Editing a nanobody against a MarR family transcriptional regulator

Target, a DNA-binding MarR family regulator from Gammaproteobacteria: MEKRLFFLLNMSQHRLYKHVDQRSEKDLGVTIKQLAALYLLAKNEGCQLKAMCDGLGLNNSAVTGLTQRLEKNALIRREACSIDRRASQLYLTEKGQSKIEAAAPLLQEMNEAIQGEFSDEEITIVTRFLNHLMERF

Starting nanobody, numbered sequentially rather than by an antibody scheme: QVQLVESGGGLVQAGGSLRLSCGASGTIIEDFIMGWYRQASGKQRELVASIRVSGTPRYADSVKGRFTISRDNAKNTVYLQMNSLKPEDTAVYYCKAIDIDHLDAEEYWGQGTQVTVSS

Folding the sequences together gives this model.
């Protein structure tokens, strides 16, 4: 049984992410990164590209490509900023909102599957540990 | 614990109006997508209306122009104003909340409130 925490965290996240990404693309036609961008935008409509970069932890080039694909698929739209016409403000479309709503049960199912046969008490300990890591680093 | 409690259902004559309320406790719904669903006897639960964080609503075609969804974040409450009611609107109406934080989407459902529209 593997006991190295850094390895376990890295590899379990990778395997889970790959699985969820495959399900999301099959069932919803969007990647998990695209979903993350839609969720972030849903809370921050009217934001500029920089806010997406900061919130997603991605560089400008990665976010530019991601948002261009979302726009091509009609999941988001852009409006020129009234104050600075060189900047764009990002908004959800009705199609983008419907993707977010359709994704919710998938993500909930995946979160429940993570717990599997573990008890609520066991999961409480795990969540406390993971939250500690998020605060410490 | 997040809890959603619907109220305002009842019996109304065709052409009448009802206002449903969904009060939330255990969380602040300001950052949630809120919605109303309904389930007629023997049928699948279907979307009636939803309202996203920005306040932009979305409606099922069958209720457009007759129903209005709104939210009052100060009261932690979502409303469904139902006008020009038809017998076809008879159903149990459920409030739904979607927490959209960090791909950790969680759905919450109320217990439902009965709406009966008599002809």
């Amino acid at each position: 049984m593997e006991k190295r925490l850094f390895f376990l965290l890295n590899m379990s996240q990778h395997r889970l992410y790959k699985h969820v990404d495959q399900r999301s693309e099959k069932d919803l036609g969007v990647t998990i990164k695209q979903l993350a961008a839609l969720y972030l935008l849903a809370k921050n409509e009217g934001c500029q590209l920089k806010a997406m970069c900061d919130g997603l932890g991605l560089n400008n080039s990665a976010v530019t490509g991601l948002t261009q694909r979302l726009e091509k698929n009609a999941l988001i739209r852009r409006e020129a900023c009234s104050i600075d016409r060189r900047a764009s403000q990002l908004y959800l479309t009705e199609k983008g909102q419907s993707k977010i709503e359709a994704a919710a049960p998938l993500l909930q199912e995946m979160n429940e599957a993570i717990q599997g046969e573990f008890s609520d008490e066991e999961i409480t300990i795990v969540t406390r540990f993971l939250n500690h890591l998020m605060e410490r680093f | 614990q997040v809890q959603l409690v619907e109220s305002g259902g009842g019996l109304v004559q065709a052409g009448g109006s009802l206002r449903l309320s969904c009060g939330a406790s255990g969380t602040i719904i300001e950052d949630f997508i809120m919605g109303w669903y309904r389930q007629a006897s023997g049928k699948q639960r279907e979307l009636v209306a939803s309202i996203r964080v920005s306040g932009t609503p979305r409606y099922a075609d069958s209720v457009k122009g007759r129903f209005t969804i709104s939210r009052d974040n100060a009261k932690n409450t979502v409303y469904l104003q139902m006008n020009s009611l038809k017998p076809e609107d008879t159903a149990v109406y459920y409030c739904k909340a979607i927490d959209i934080d960090h791909l950790d989407a969680e759905e919450y459902w109320g217990q439902g409130t009965q709406v009966t529209v008599s002809s």

All structures here were modelled, and their effects on binding were predicted rather than measured.

1. The first mutant had glycine in place of Ser50 in CDR2. Set against the baseline, the starting nanobody, its predicted binding was indistinguishable. Serine had hydrogen-bonded to the target's Gln97 and Glu101, whereas glycine, with no side chain, made no steady contact. Those bonds therefore seemed dispensable. The baseline was unchanged.

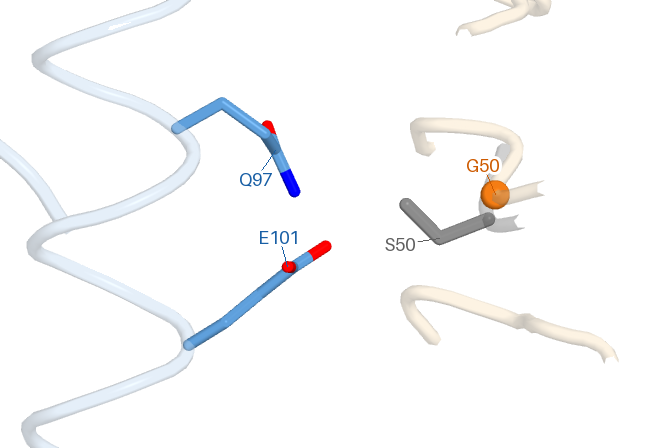
Glycine in place of Ser50 beside target Gln97 and Glu101, with the old side chain gray, the new residue orange and the target's residues blue. In every panel, a dashed line is a polar contact in that particular model; a bond that most other predictions lack is treated as absent in the text.

2. With valine in place of Ile100 and glutamate in place of Asp101, both in CDR3, the modelled grip was no tighter or looser than before. The smaller valine lost the target's Ala42 but still lay against Tyr39 and Lys43, and glutamate preserved the salt bridge to Lys43. These conservative edits were not carried forward.

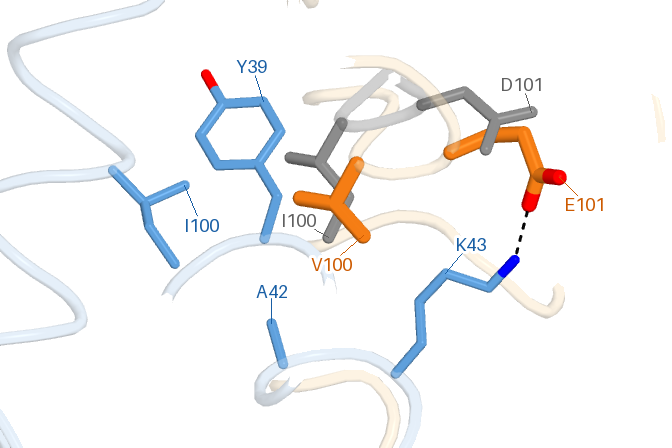
Valine in place of Ile100 and glutamate in place of Asp101, near target Tyr39, Ala42 and Lys43.

3. Serine in place of Thr56 in CDR2 was combined with tryptophan in place of Asp101, tyrosine in place of Asp104 and serine in place of Ala105 in CDR3: a probable impairment. No reliable binding arrangement emerged. Removing the charge that paired with the target's Lys43 may have hurt, as may putting a hydroxyl where alanine had nestled against its Tyr39, Ala104 and Leu107. The baseline stood.

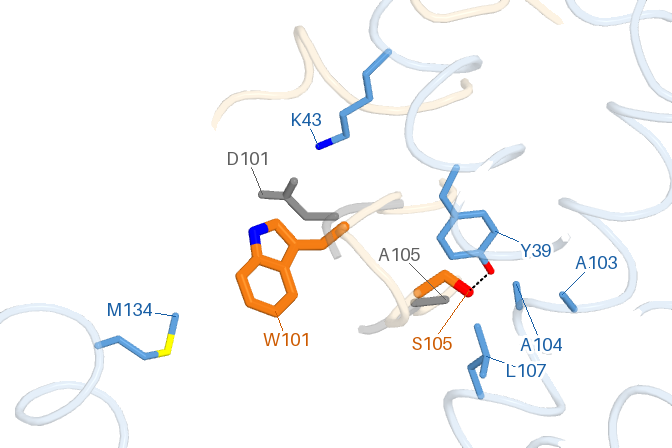
Serine in place of Ala105 and tryptophan in place of Asp101, near target Tyr39, Lys43, Ala104 and Leu107.

4. Phenylalanine in place of both Leu103 and Asp104 in CDR3 was expected to leave affinity intact. Leucine had fitted against the target's helical Ile32, Leu35 and Ala36, but its replacement held only Ala36. The ring at 104 gave up a hydrogen bond to Asn111 and merely grazed the surface. The contacts did not explain why these losses were tolerated. Neither edit was kept.

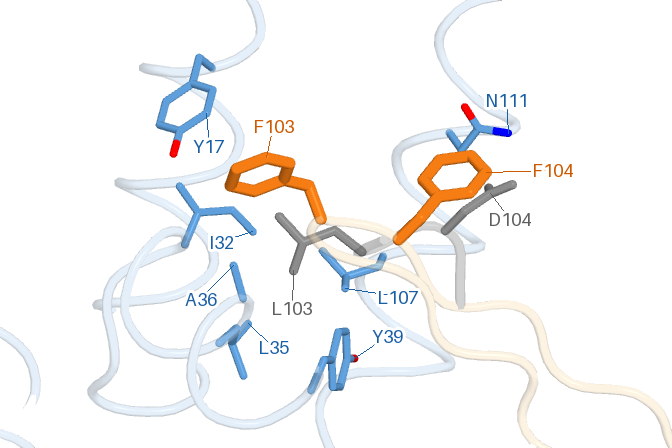
Phenylalanine in place of Leu103 and Asp104, near target Ile32, Leu35, Ala36 and Asn111.

5. Introducing glutamate in place of Asp31, leucine in place of Arg52, arginine in place of Ile98 and tyrosine in place of Leu103, spanning all three CDRs, gave much looser predicted binding. The model could not place this mutant with confidence. Arg52 had formed a salt bridge with the target's Glu45 and hydrogen bonds with Gln97 and the Leu92 backbone, which a leucine side chain cannot do. That loss was a plausible cause, though not isolated here, and all the edits were dropped.

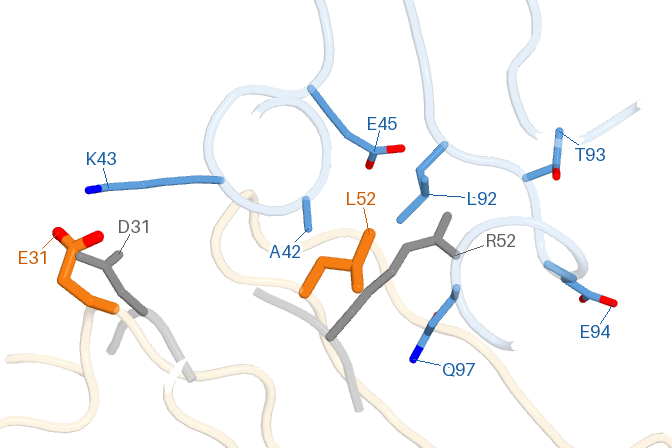
Leucine in place of Arg52 and glutamate in place of Asp31, near target Lys43, Glu45, Leu92 and Gln97.

6. The next mutant carried leucine in place of Ile98 and valine in place of Asp104 in CDR3. Its computed binding was superior to the baseline's. Leucine touched the target's Glu101 and Ala104, as isoleucine had, while valine lost the bond to Asn111 and only brushed Tyr39 and Leu107. Nearby, the binder's Asp99 gained a salt bridge to Lys43. Shedding a charge beside a nonpolar surface may have helped, although neither edit was tested alone. This became the baseline.

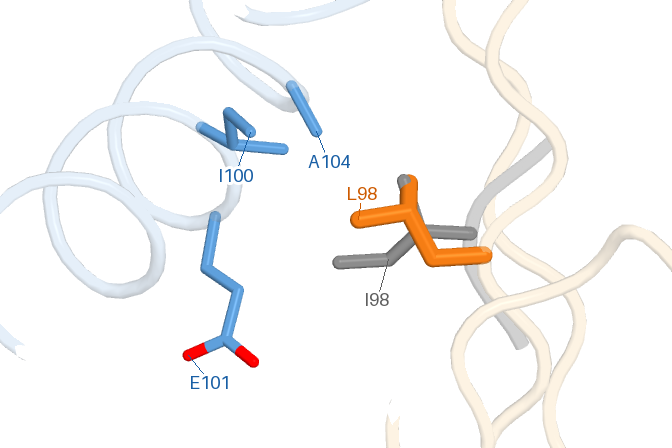
Leucine in place of Ile98, near target Ile100, Glu101 and Ala104.

7. With leucine in place of Ile33 in CDR1, the predicted grip was tighter than before. Isoleucine had hardly reached the target helix bearing Gln97 and Glu101, whereas leucine rested against both residues. The two side chains are isomers, so the gain probably came from shape, with leucine branching farther from the backbone. The edit joined the baseline.

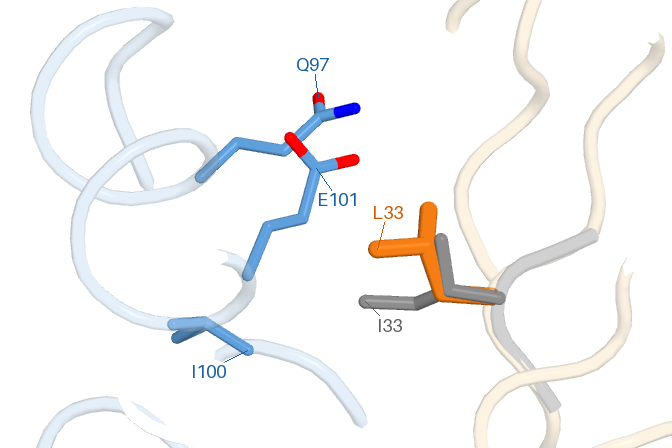
Leucine in place of Ile33, near target Gln97, Ile100 and Glu101.

8. Phenylalanine in place of Leu103 was paired with lysine in place of Ala105 in CDR3: probably a severe impairment. The model found no dependable complex. Because phenylalanine had been tolerated in mutant 4, albeit in another background, suspicion fell on lysine. A long, charged chain would seem ill suited to alanine's niche among the target's Tyr39, Ala104 and Leu107. The baseline was retained.

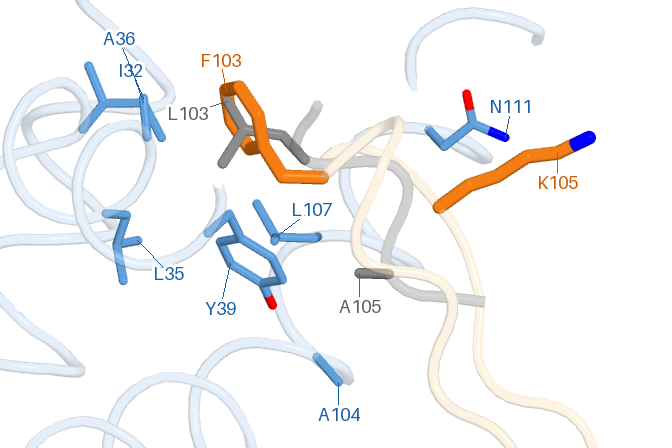
Phenylalanine in place of Leu103 and lysine in place of Ala105, near target Ile32, Leu35, Tyr39 and Leu107.

9. Serine in place of Arg52 in CDR2 was expected to lower affinity sharply. Arginine had tied together the target's loop residue Glu45, strand residue Leu92 and helix residue Gln97. Short, uncharged serine just skimmed Glu45, and the binder's Leu33 lost its packing too. This lone edit suggested that arginine's reach and charge anchored the interface, consistent with mutant 5. Arg52 stayed.

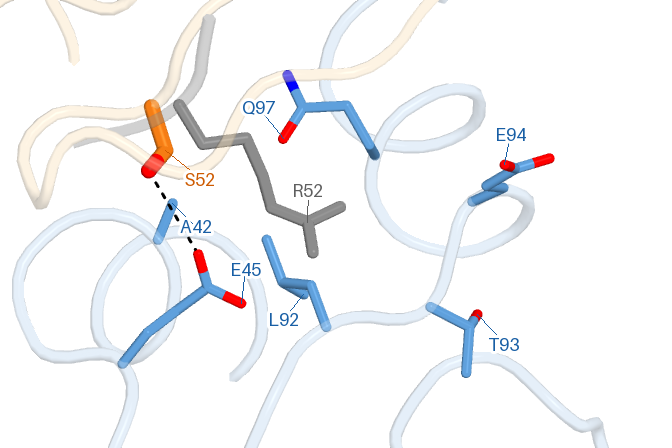
Serine in place of Arg52, near target Glu45, Leu92 and Gln97.

10. Introducing proline in place of Asp31, alanine in place of Pro57, glutamate in place of Asp101 and histidine in place of Glu107 gave far looser modelled binding. Position 31 traded packing on the target's Lys43 for a backbone hydrogen bond to Tyr39, and position 57 remained out of contact. Glutamate kept the Lys43 salt bridge, and histidine added Pro105 to its contact with Ala104. The binder's Ile100 and Leu103 lost some packing, hinting at a displaced CDR3, but no single edit could be blamed. None was kept.

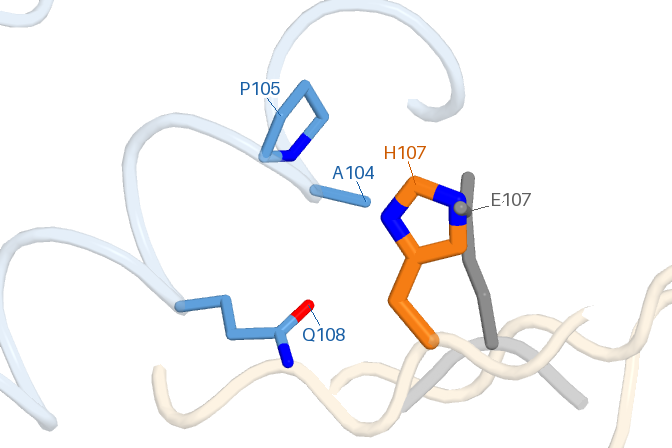
Histidine in place of Glu107, near target Ala104, Pro105 and Gln108.

11. A mutant with valine in place of Ile100 and tyrosine in place of His102 in CDR3 was predicted to bind better than the baseline. Histidine had made no lasting contact, but the larger tyrosine reached the target's nonpolar Ala36 and Leu56. Valine still packed on Tyr39, and its backbone hydrogen-bonded to Lys43. Since valine had brought no gain in mutant 2, tyrosine was the likelier contributor. Both entered the baseline.

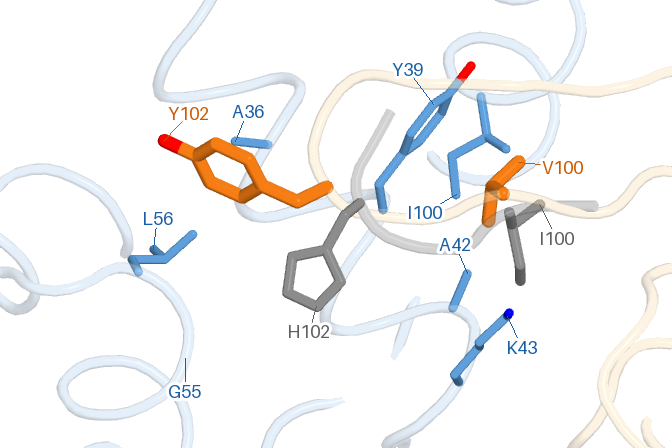
Valine in place of Ile100 and tyrosine in place of His102, near target Ala36, Tyr39, Lys43 and Leu56.

12. With lysine in place of Glu30 in CDR1 and tyrosine in place of Glu107 in CDR3, the computed grip tightened. Position 30 had no steady contact before or after. Glu107 had only skirted the target, whereas tyrosine lay along its Ala104, Pro105 and Gln108 and hydrogen-bonded to the last. The ring's broad face offered a plausible explanation, although the charge reversal at 30 might also have mattered. Both were carried forward.

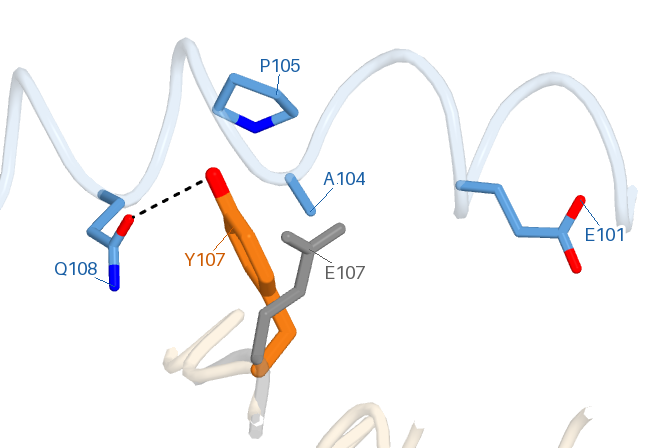
Tyrosine in place of Glu107, near target Ala104, Pro105 and Gln108.

13. Phenylalanine in place of Leu98 accompanied glutamate in place of Asp99 in CDR3: a probable impairment. The ring added the target's Tyr39 and Ile100 to leucine's contacts, while position 99 stayed marginal. Farther along the binder's loop, however, Leu103 and Val104 lost backbone hydrogen bonds to the target's Asn111. The extra bulk may have shifted the loop. The baseline stood.

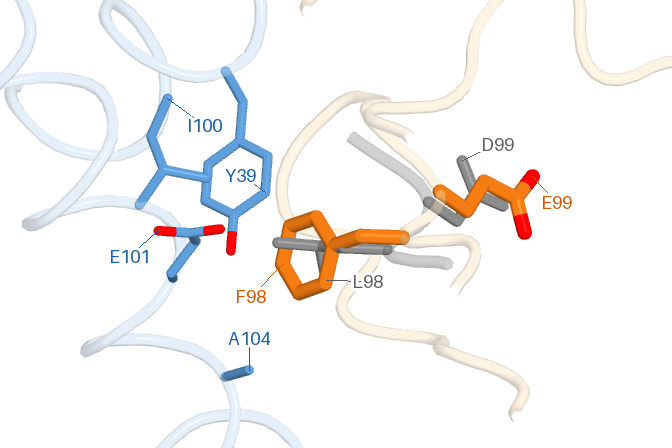
Phenylalanine in place of Leu98 and glutamate in place of Asp99, near target Tyr39, Ile100, Glu101 and Ala104.

14. Tyrosine in place of Arg58 in CDR2, with histidine in place of Tyr102 in CDR3, was expected to lower affinity. Tyr58 still touched the target's Glu94 but lacked arginine's salt bridge to it and hydrogen bond to Ser98. Histidine gave up the contact with Ala36. This reversal agreed with mutant 11 on the likely value of Tyr102, without isolating it. Both edits were discarded.

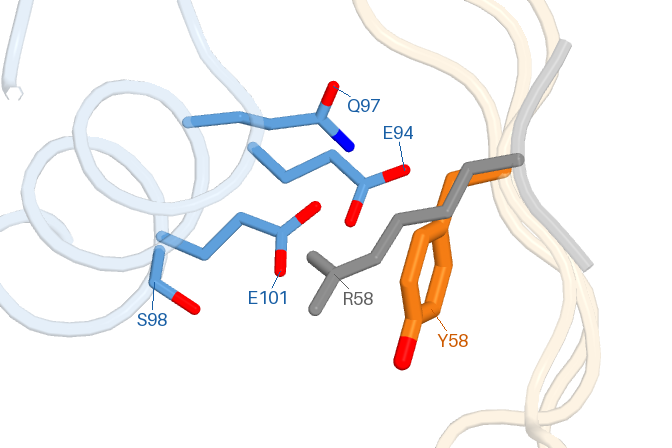
Tyrosine in place of Arg58, near target Glu94 and Ser98.

15. Introducing threonine in place of Ser54, tryptophan in place of Tyr102, alanine in place of Leu103 and phenylalanine in place of Tyr107 gave much looser predicted binding. Threonine kept the hydrogen bond to the target's Glu45, while phenylalanine, lacking a hydroxyl, lost that to Gln108. Alanine left the nonpolar patch of Ile32, Leu35, Ala36 and Leu107, and tryptophan moved onto it. Covering the same patch from a neighbouring position apparently could not offset the losses. The baseline was unchanged.

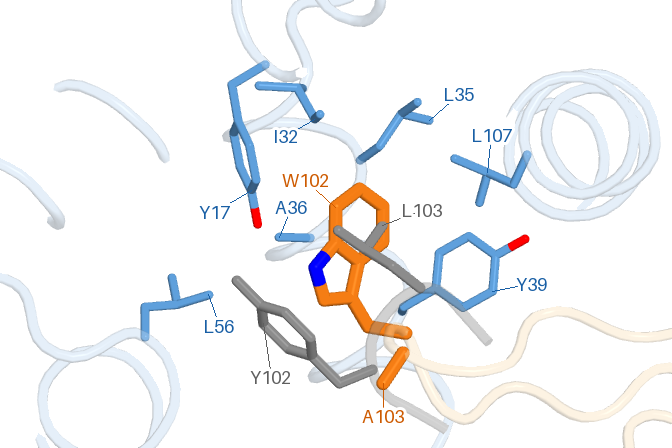
Tryptophan in place of Tyr102 and alanine in place of Leu103, near target Ile32, Leu35, Ala36 and Leu107.

16. This mutant had glutamate in place of Ile29 and proline in place of Asp31 in CDR1, with leucine in place of Val53 and serine in place of Arg58 in CDR2. Its predicted binding surpassed the baseline's. Glutamate grazed the target's Lys43, and leucine packed on it as valine had. Positions 31 and 58 lost their contacts, so Arg58's salt bridge seemed inessential. Meanwhile the binder's Phe32 settled against the target's Ala42 and Leu92, and the Lys30 backbone bonded to Lys43. CDR1 may have been reseated, though no one edit could be credited. All were kept.

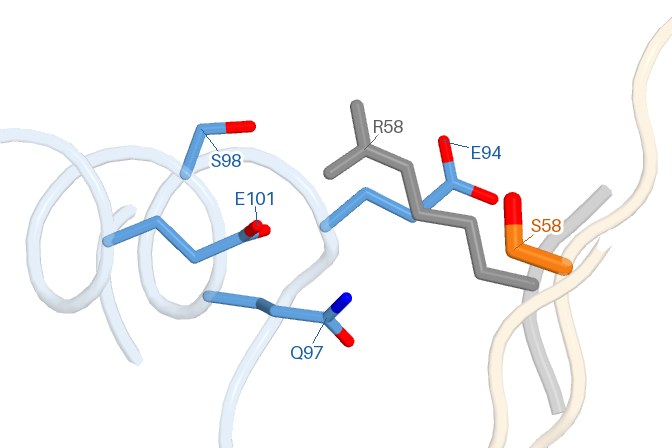
Serine in place of Arg58, near target Glu94 and Ser98.

Mutant 16 was the best design overall, with a confidently modelled interface and far better predicted binding than the starting nanobody.

Final sequence: QVQLVESGGGLVQAGGSLRLSCGASGTIEKPFLMGWYRQASGKQRELVASIRLSGTPSYADSVKGRFTISRDNAKNTVYLQMNSLKPEDTAVYYCKALDVDYLVAEYYWGQGTQVTVSS

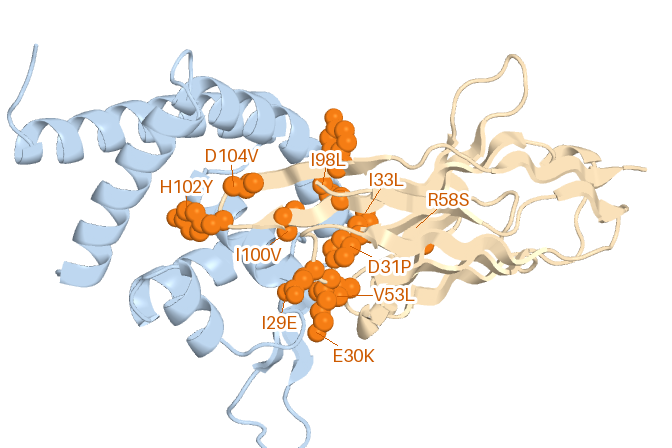
The final complex, with the target pale blue, the binder pale orange and side chains differing from the start as orange spheres.

For this target, the predictions favored arginine at binder position 52, spanning the target's Glu45, Leu92 and Gln97, and leucine at 33 against Gln97 and Glu101. These had the clearest support, from single edits. In the final model, the binder's Phe32 packed beside them and Ser54 also bonded to Glu45, while Leu53, Val100 and the acidic Asp99 surrounded the target's Lys43.

Along the target's helices, the predictions favored a mostly nonpolar CDR3: leucine at 98, a small alanine at 105 against Tyr39 and Ala104, and leucine at 103 on the Ile32, Leu35, Ala36 and Leu107 patch. Valine at 104 and tyrosines at 102 and 107 accompanied gains. The change most clearly to avoid was replacing Arg52 with a short, uncharged residue. Less certainly, since they came with other edits, the predictions disfavored bulk at 98, polar or charged residues at 105, and trimming Leu103 to alanine.